# Sixteen Mutants of an Antibody Fv Against a Histidine Kinase Domain

The target was a signal transduction histidine kinase dimerisation/phosphoacceptor domain-containing protein from Verrucomicrobiota.

Target sequence: MVLPQQPVTLTPEQVAELNRKLSTMRHDINNYLSLMMAAVEMIRLRPEDAARRLATLADQPARISRAMAEFSAEFEKALGIQR

Starting antibody, heavy chain (HC) and light chain (LC), each numbered sequentially: VH: DVQLQESGPSLVKPSQTLSLTCSVTGDAPKDTSESWIRKFPGNRLEYMGYVYIHEKDKYNPSLKSRISITRDTSKNQYYLDLNSVTTEDTATYYCANWVNWYWGQGTLVTVSA VL: DIVLTQSPATLSVTPGNSVSLSCRASQSIKKYDHWYQQKSHESPRLLIKFNLLTQSGIPSRFSGSGSGTDFTLSINSVETEDFGMYFCQQHQVEEATFGGGTKLEIK

In silico complex, binder last:
Amino acid sequence: MVLPQQPVTLTPEQVAELNRKLSTMRHDINNYLSLMMAAVEMIRLRPEDAARRLATLADQPARISRAMAEFSAEFEKALGIQR
Amino acid sequence: DVQLQESGPSLVKPSQTLSLTCSVTGDAPKDTSESWIRKFPGNRLEYMGYVYIHEKDKYNPSLKSRISITRDTSKNQYYLDLNSVTTEDTATYYCANWVNWYWGQGTLVTVSA
Amino acid sequence: DIVLTQSPATLSVTPGNSVSLSCRASQSIKKYDHWYQQKSHESPRLLIKFNLLTQSGIPSRFSGSGSGTDFTLSINSVETEDFGMYFCQQHQVEEATFGGGTKLEIK
């Protein structure tokens, strides 16, 4: 990882866009977490549906990891951080 | 389990600030997203905004100039301030949590001279 | 913002019959459609999460279907306690929106 050698200056528009992307990531992750909680509840209420709900649970961690990685890439791009 | 309870005045005069408190009891989740919603007399529901532990508040654009949502994590309380109210702000006000799907019982606020 | 259009505005039904309530989104909300029941002077009661997952304590006669832009709440064999307002709600994006509601009333 290579950090910038000089101060980085962002325009107000660039700051607003990063903030929007961060906000989108947080919201998406909250939806994934909420879906996981709902799947757990459904397994308890209707065990016969467990296979489908377990598949739903299994899908969400990768979606969370991808959302974080996508924002990290935008953050690094905006700040000139090289991986 | 988690319970949400709204409290505050039931009557507010036009041009004043409506101030409500949402008290959270039970589970104290690390990463809570608390929202305010209101229901008008015609049964229309309107999302007002939320507070998030890691970000500044997100507000419905139609309310942005008049609304503030804040929190006190030490008391597990969340606050709604709506400035410069008119009779059109008469509604039942609810707090809710979207991750855990809890709603408060709601509190009717009447704006009347 | 995302507009949810519920139809019909009012649905009259005899107890024992089955009904379907429609919610249409102005753009895709994927599976992030949720359904609430509200009776007079009560807070909204969550029925269905993610257009499919029934909330604890909700009778099995309630079910959701659809995805993308077209969603349906079905109530099999309506009971007298089911009369009231029904709202769909999206949270695909940060600014949640609600449909205008469908009133379910006794015929």

Every structure and every effect reported here was computed, the effects from a structure prediction model's score for the interface, and none was measured.

## 1. HC D31->Q, HC Y52->L and LC S56->N

In comparison to the starting antibody, which served as the first current lead, the mutant carrying HC D31->Q, HC Y52->L and LC S56->N was predicted to show a loss of affinity for the target. The starting antibody stayed in place. HC D31, in CDR-H1, had made no steady contact. HC Y52, in CDR-H2, had packed against target R26, and LC S56, in CDR-L2, against target L45. The model did not place the mutant reliably, so its new contacts cannot be described. Leucine is greasy but lacks tyrosine's aromatic ring, which may have weakened the packing on R26. The three substitutions were not separated.

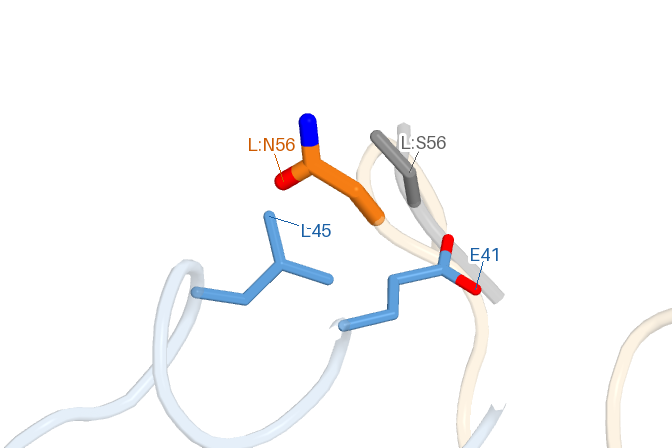
LC S56->N beside target E41 and L45, with the old side chain gray, the new one orange, target residues blue, and the mutant laid onto the earlier pose. In every panel, a dashed line is a polar contact in that particular model; only those that persist from model to model count as bonds in the text.

## 2. LC L52->E, LC Q92->K and LC E94->K

Where LC L52->E, LC Q92->K and LC E94->K were made, the mutant's predicted affinity climbed by a large margin, and it became the current lead. In CDR-L2, L52 had only grazed target R53, whereas E52 formed salt bridges with target R52 and R53. In CDR-L3, residue 92 kept its backbone hydrogen bond to target H27 through the change of side chain. K94 preserved E94's hydrogen bond to target S23 and its packing on S23 and H27, and it also packed against T24. One new contact looked unfavorable: LC K31 now lay near R52, which has the same charge. The likeliest benefit was E52's negative charge facing two arginines, although the three substitutions arrived together.

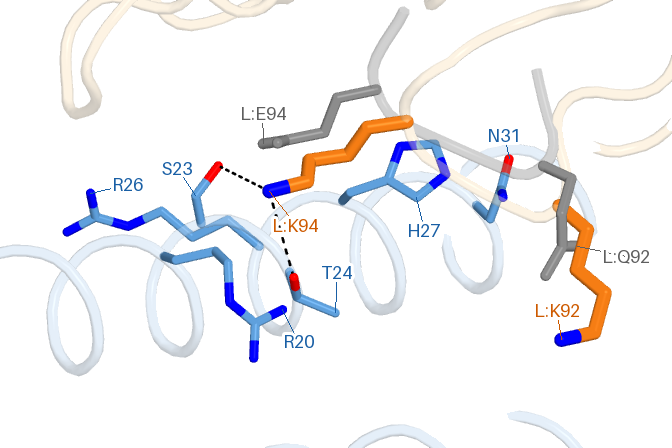
LC E94->K and LC Q92->K, shown with target R20, S23, T24, R26, H27 and N31.

## 3. HC H54->N, HC E55->M and LC K94->T

Under HC H54->N, HC E55->M and LC K94->T, predicted affinity for the target held steady, and the current lead was retained. In CDR-H2, H54 had packed on target R26, while N54 merely brushed N19. Next to it, E55 had both hydrogen bonded to and packed on target S23; M55 kept only the packing. In CDR-L3, T94 still packed on H27 but lost K94's contacts with S23 and T24. Several interactions therefore vanished without a predicted penalty. The contacts do not explain why, though they suggest that none of those lost was indispensable.

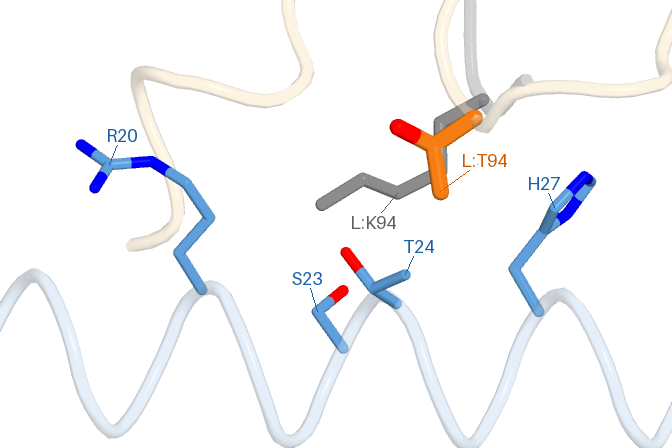
LC K94->T, shown with target R20, S23, T24 and H27.

## 4. HC Y52->F, HC H54->Y and HC E55->D

In comparison to the current lead, the mutant carrying HC Y52->F, HC H54->Y and HC E55->D was predicted to show no change in affinity for the target, so the lead stood. All three residues belong to CDR-H2. F52 lost Y52's steady packing on target R26, but Y54 packed there just as H54 had. D55 retained the packing on target S23 without E55's hydrogen bond. Phenylalanine keeps the aromatic ring of tyrosine, and aspartate the negative charge of glutamate, so the mildness of these swaps may account for the flat result.

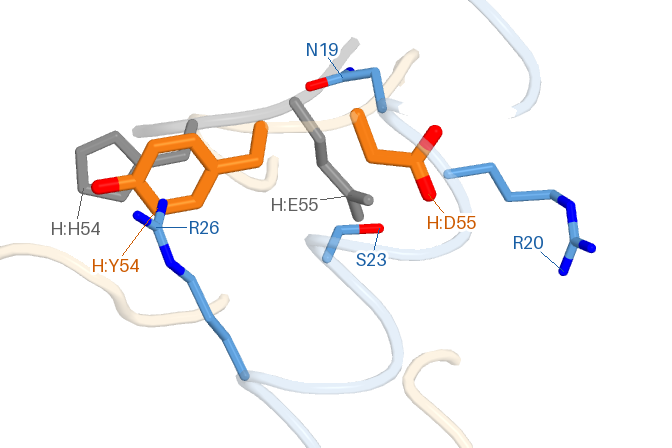
HC E55->D and HC H54->Y, shown with target N19, R20, S23 and R26.

## 5. HC I53->G, LC H91->S and LC K94->R

Where HC I53->G, LC H91->S and LC K94->R were made, the mutant's predicted affinity slipped, and the current lead was kept. In CDR-H2, position 53 touched nothing steadily before or after. In CDR-L3, H91 had used its backbone to hydrogen bond with target H27 and N31 while its side chain packed on H27. S91 kept those backbone bonds and added one to N31, but the packing was gone. R94 held on to S23 and H27 and lost T24. Elsewhere, HC E55 no longer packed on S23, LC K49 lost its salt bridge with target E41, and LC F50 lost its packing on A38. Serine is probably too small to replace histidine's ring against H27, though this mutant does not isolate that effect.

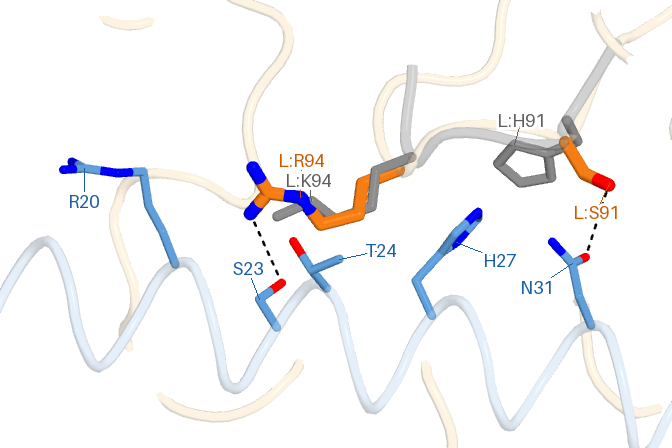
LC K94->R and LC H91->S, shown with target R20, S23, T24, H27 and N31.

## 6. HC Y52->F, LC F50->P and LC V93->P

Under HC Y52->F, LC F50->P and LC V93->P, predicted affinity for the target went down sharply. The current lead was unchanged. Y52 had packed on target R26. In CDR-L2, F50 had filled a patch made by target S34, L35 and A38, and in CDR-L3, V93 had offered a backbone hydrogen bond to H27. The mutant had no dependable modelled position, so what replaced these contacts is unknown. Y52->F had already appeared in a mutant with unchanged predicted affinity, which points toward the two prolines. Proline restricts the backbone and is a poor stand-in for a large aromatic side chain, a plausible reason for the drop.

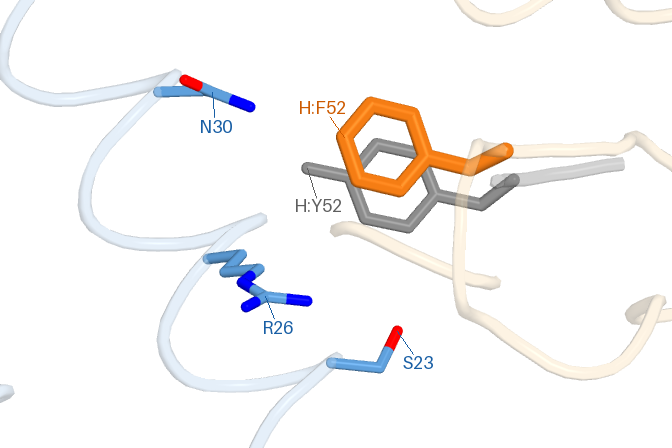
HC Y52->F, laid onto the earlier pose, with target S23, R26 and N30.

## 7. HC Y52->N, HC H54->Y and LC Y32->T

In comparison to the current lead, the mutant carrying HC Y52->N, HC H54->Y and LC Y32->T was predicted to show a loss of affinity for the target, and it was not carried forward. N52 exchanged packing on target R26 for a hydrogen bond to S23. Y54 gained ground, packing on R26 and hydrogen bonding to it, with a backbone hydrogen bond to N19 as well. In CDR-L1, Y32 had packed on target N31, which T32 scarcely reached. On the light chain, F50 also lost its packing on A38, T54 its packing on M42, and V93 its backbone bond to H27. Losing the aromatic rings at HC 52 and LC 32 probably outweighed the gains at HC 54, but the two losses cannot be told apart.

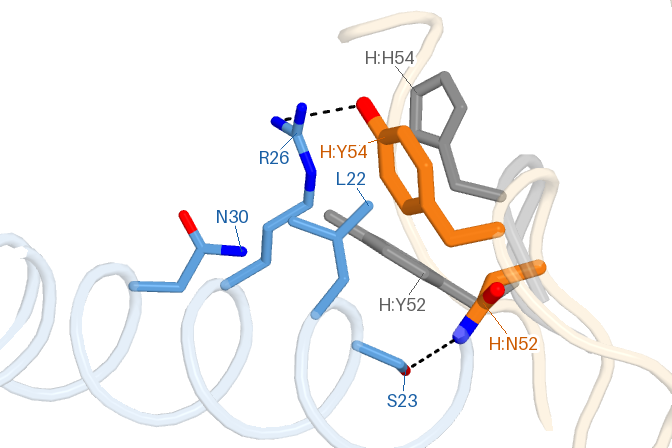
HC H54->Y and HC Y52->N, shown with target L22, S23, R26 and N30.

## 8. HC H54->K, LC T54->L and LC K94->R

Where HC H54->K, LC T54->L and LC K94->R were made, the mutant's predicted affinity was preserved, and the current lead remained. HC K54 gave up the packing on target R26, perhaps because the two positive charges repel. In CDR-L2, L54 packed on target M42 as T54 had. LC R94 again kept its contacts with S23 and H27 but not T24. HC W98, in CDR-H3, newly packed on N31. Arginine at LC 94 was evidently tolerable in this setting, which makes it a less likely culprit in the mutant that paired it with HC I53->G and LC H91->S.

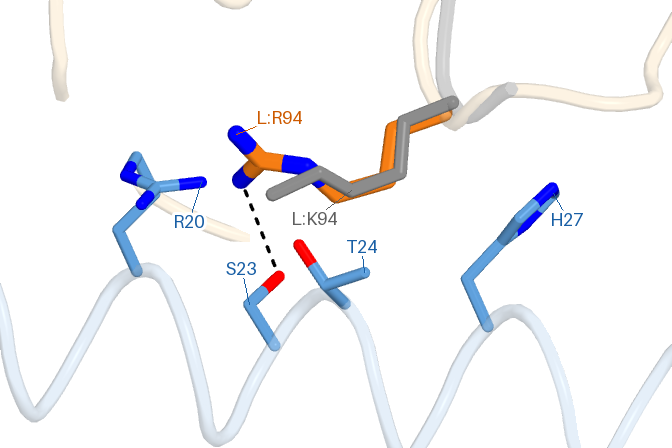
LC K94->R, shown with target R20, S23, T24 and H27.

## 9. LC L53->E, LC T54->R and LC K92->Q

Under LC L53->E, LC T54->R and LC K92->Q, predicted affinity for the target went down by a large margin, so the current lead was kept. L53, in CDR-L2, had packed on target A38, M42 and R53, and its neighbor T54 on M42. K92, in CDR-L3, had contributed a backbone hydrogen bond to H27. No trustworthy position was modelled for the mutant. A charged glutamate is a poor match for the greasy surface of A38 and M42, which may be the main problem, but the three substitutions were tested only as a group.

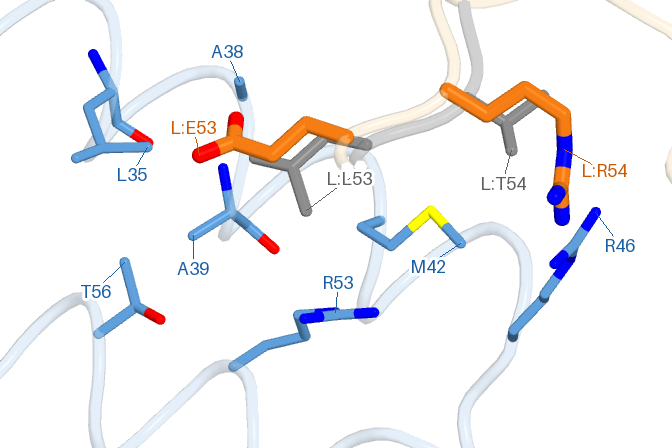
LC L53->E and LC T54->R, laid onto the earlier pose, with target L35, A38, A39, M42, R46, R53 and T56.

## 10. LC F50->L, LC L53->I and LC K92->G

In comparison to the current lead, the mutant carrying LC F50->L, LC L53->I and LC K92->G was predicted to show a large loss of affinity for the target. The lead did not change. F50 had packed on target S34, L35 and A38, L53 on A38, M42 and R53, and K92 had bonded to H27 through its backbone. Again the mutant could not be placed with confidence. Leucine and isoleucine are both greasy, so polarity is not the issue at either CDR-L2 position. Leucine is, however, smaller than phenylalanine and has no ring, and may have filled the patch less well. The share owed to each substitution is unknown.

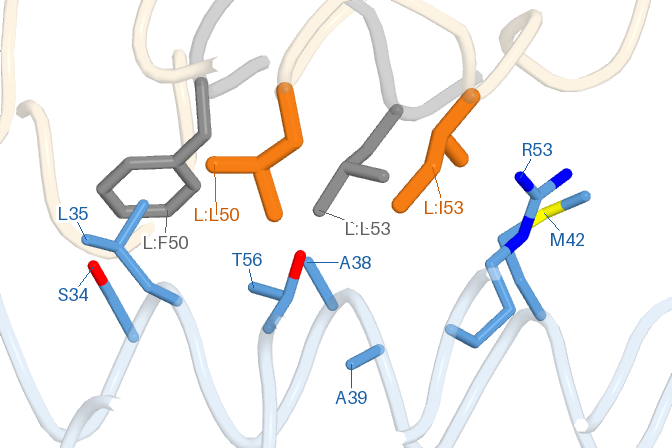
LC L53->I and LC F50->L, shown with target S34, L35, A38, A39, M42, R53 and T56.

## 11. HC H54->A, HC V99->R and LC K30->E

Where HC H54->A, HC V99->R and LC K30->E were made, the mutant's predicted affinity climbed, and it became the current lead. A54 lost the histidine's packing on target R26 but made a backbone hydrogen bond to it. In CDR-H3, V99 had barely met target S34, while R99 hydrogen bonded to N31. In CDR-L1, K30 had touched nothing steadily; E30 formed a salt bridge with target R63. HC E55 also came to pack on R26 and HC W98 on N30, while LC K94 lost its hydrogen bond to S23. Opposite charges at E30 and R63 offer a likely reason for the gain, shared to an unknown degree with R99.

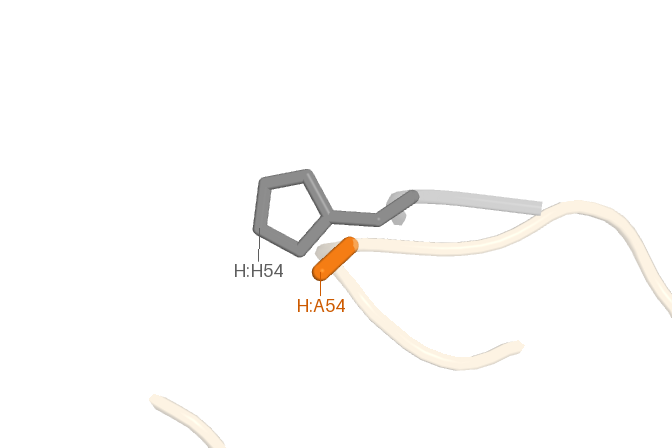
HC H54->A, with the old binder laid onto the new pose and no target residue close enough to be drawn.

## 12. HC Y50->R, LC E30->K and LC Y32->N

Under HC Y50->R, LC E30->K and LC Y32->N, predicted affinity for the target went down, and the current lead was retained. HC Y50, in CDR-H2, had only skimmed target H27, and R50 made no steady contact. K30 lost the salt bridge with target R63. N32 replaced Y32's packing on N31 with a hydrogen bond. LC K94 recovered its hydrogen bond to S23, evidently not enough to compensate. Lysine and R63 carry the same charge, so restoring K30 probably hurt, with the lost ring at LC 32 a second candidate.

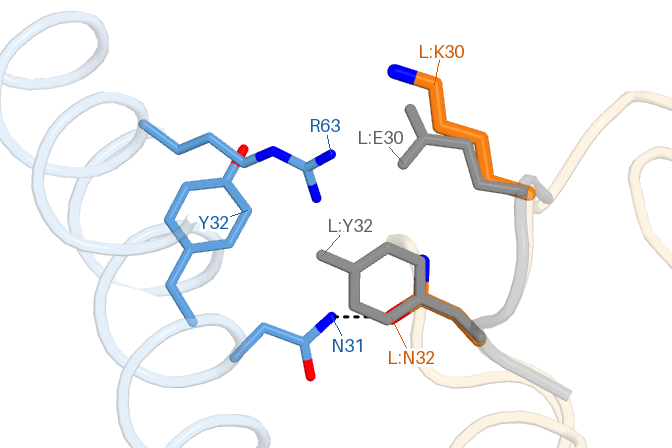
LC Y32->N and LC E30->K, shown with target N31, Y32 and R63.

## 13. HC Y50->F, LC T54->E and LC S56->G

In comparison to the current lead, the mutant carrying HC Y50->F, LC T54->E and LC S56->G was predicted to show no change in affinity for the target, and the lead stayed. F50 and G56 gave up slight contacts with target H27 and L45. E54 kept the packing on M42, extended it to L45 and formed a salt bridge with R46. Meanwhile HC W98 lost its packing on N30, and LC E52 its packing on R53. The new salt bridge may simply have been offset by these losses.

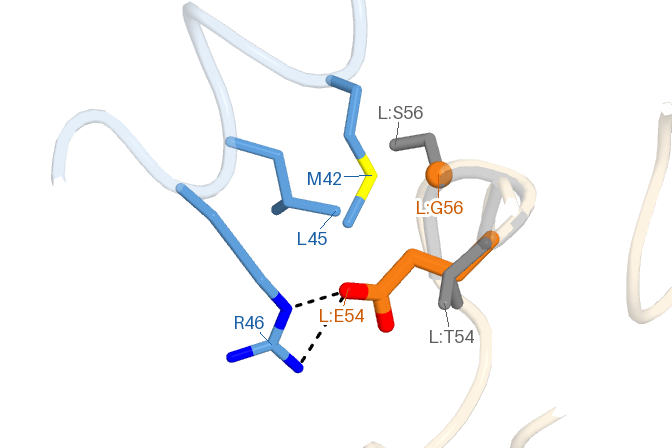
LC T54->E and LC S56->G, shown with target M42, L45 and R46.

## 14. HC Y50->R, LC Y32->I and LC F50->L

Where HC Y50->R, LC Y32->I and LC F50->L were made, the mutant's predicted affinity slipped a long way, leaving the current lead in place. Y32 had packed on target N31, F50 on S34, L35 and A38, and HC Y50 had lightly touched H27. The mutant's own contacts could not be modelled reliably. Both light-chain substitutions swapped an aromatic ring for a smaller greasy group, which probably weakened the packing, though HC R50 may have contributed.

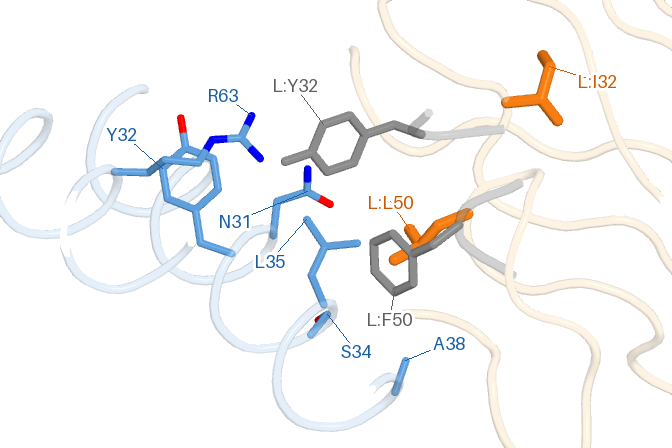
LC F50->L and LC Y32->I, shown with target N31, Y32, S34, L35, A38 and R63.

## 15. HC Y50->F, LC F50->G and LC H91->N

Under HC Y50->F, LC F50->G and LC H91->N, predicted affinity for the target went down greatly, and the current lead was kept. Glycine has no side chain with which to replace F50's packing on target S34, L35 and A38, a likely cause of much of the drop. H91 had packed on H27 and made backbone hydrogen bonds to H27 and N31. The mutant's pose was too uncertain to show what survived. HC Y50->F had been part of a mutant with steady predicted affinity, so it is the least suspect of the three.

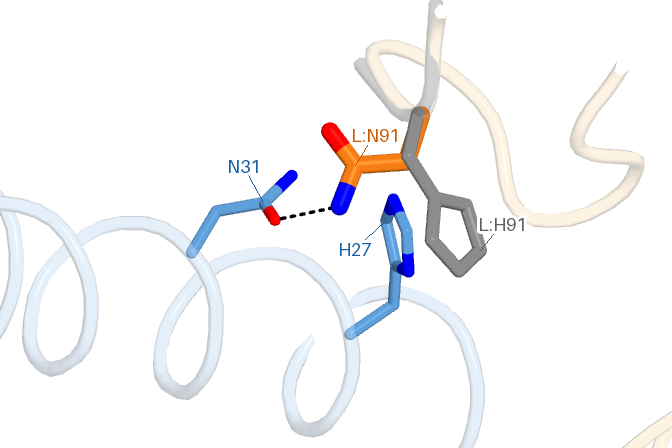
LC H91->N, shown with target H27 and N31.

## 16. LC E30->D, LC Y32->R and LC H91->N

In comparison to the current lead, the mutant carrying LC E30->D, LC Y32->R and LC H91->N was predicted to show a loss of affinity for the target, and the lead was not replaced. D30 preserved the salt bridge with target R63. R32 packed on N31 and Y32 and hydrogen bonded to N31, but it also sat near R63, and that like charge may have been costly. N91 kept the backbone bonds to H27 and N31 and added another to N31, yet lost the packing on H27. On the heavy chain, R99 gained packing on N30, while A54 and E55 lost their contacts with R26 and W98 its packing on N30. LC K94 regained its hydrogen bond to S23.

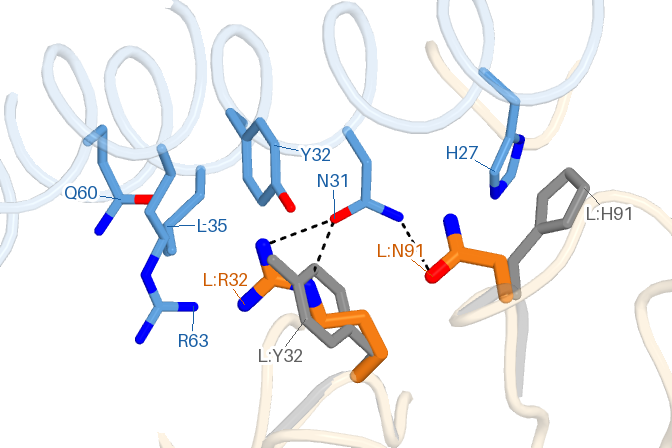
LC Y32->R and LC H91->N, shown with target H27, N31, Y32, L35, Q60 and R63.

## The best design

The best design was the mutant built with HC H54->A, HC V99->R and LC K30->E on top of LC L52->E, LC Q92->K and LC E94->K. Its predicted affinity was far above that of the starting antibody, and its modelled interface was held with moderate confidence.

Final antibody: VH: DVQLQESGPSLVKPSQTLSLTCSVTGDAPKDTSESWIRKFPGNRLEYMGYVYIAEKDKYNPSLKSRISITRDTSKNQYYLDLNSVTTEDTATYYCANWRNWYWGQGTLVTVSA VL: DIVLTQSPATLSVTPGNSVSLSCRASQSIEKYDHWYQQKSHESPRLLIKFNELTQSGIPSRFSGSGSGTDFTLSINSVETEDFGMYFCQQHKVKEATFGGGTKLEIK

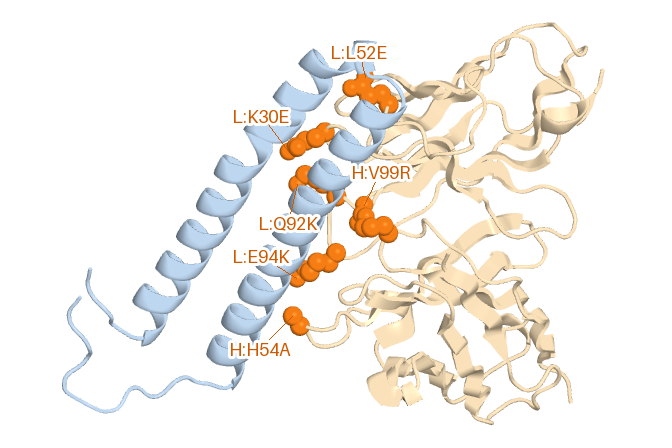
The whole final complex, with the target pale blue, the binder pale orange, and side chains that differ from the start as orange spheres.

## What this target wants from a binder

The predictions favored a light chain that combines greasy packing with negative charge. LC F50 and L53 covered the patch around target S34, L35, A38 and M42. Every mutant that changed F50, whether to proline, leucine or glycine, fell far in predicted affinity, as did both that changed L53. Other substitutions were always present, so the evidence is strong but indirect. A large aromatic side chain at LC 50 and leucine at LC 53 are the safest choices.

The target's arginines appeared to welcome acidic partners: LC E52 facing R52 and R53, and LC E30 facing R63. Positive charge near these arginines is best avoided. An added salt bridge was no guarantee, however, since LC E54 reached R46 without predicted benefit.

Aromatic residues also seemed worth keeping at LC 32, against N31, and at LC 91, against H27. All substitutions there came with predicted losses, never in isolation. At HC 52, phenylalanine was tolerated once, whereas leucine and asparagine appeared only in weaker mutants. Proline at LC 93 is a risk where the backbone bonds to H27.

Other positions were more forgiving. HC 54 accepted several side chains, HC 55 accepted methionine or aspartate, and LC 94 accepted threonine or arginine, each in at least one mutant with steady predicted affinity. HC R99, bonded to N31, is promising but was never tested alone.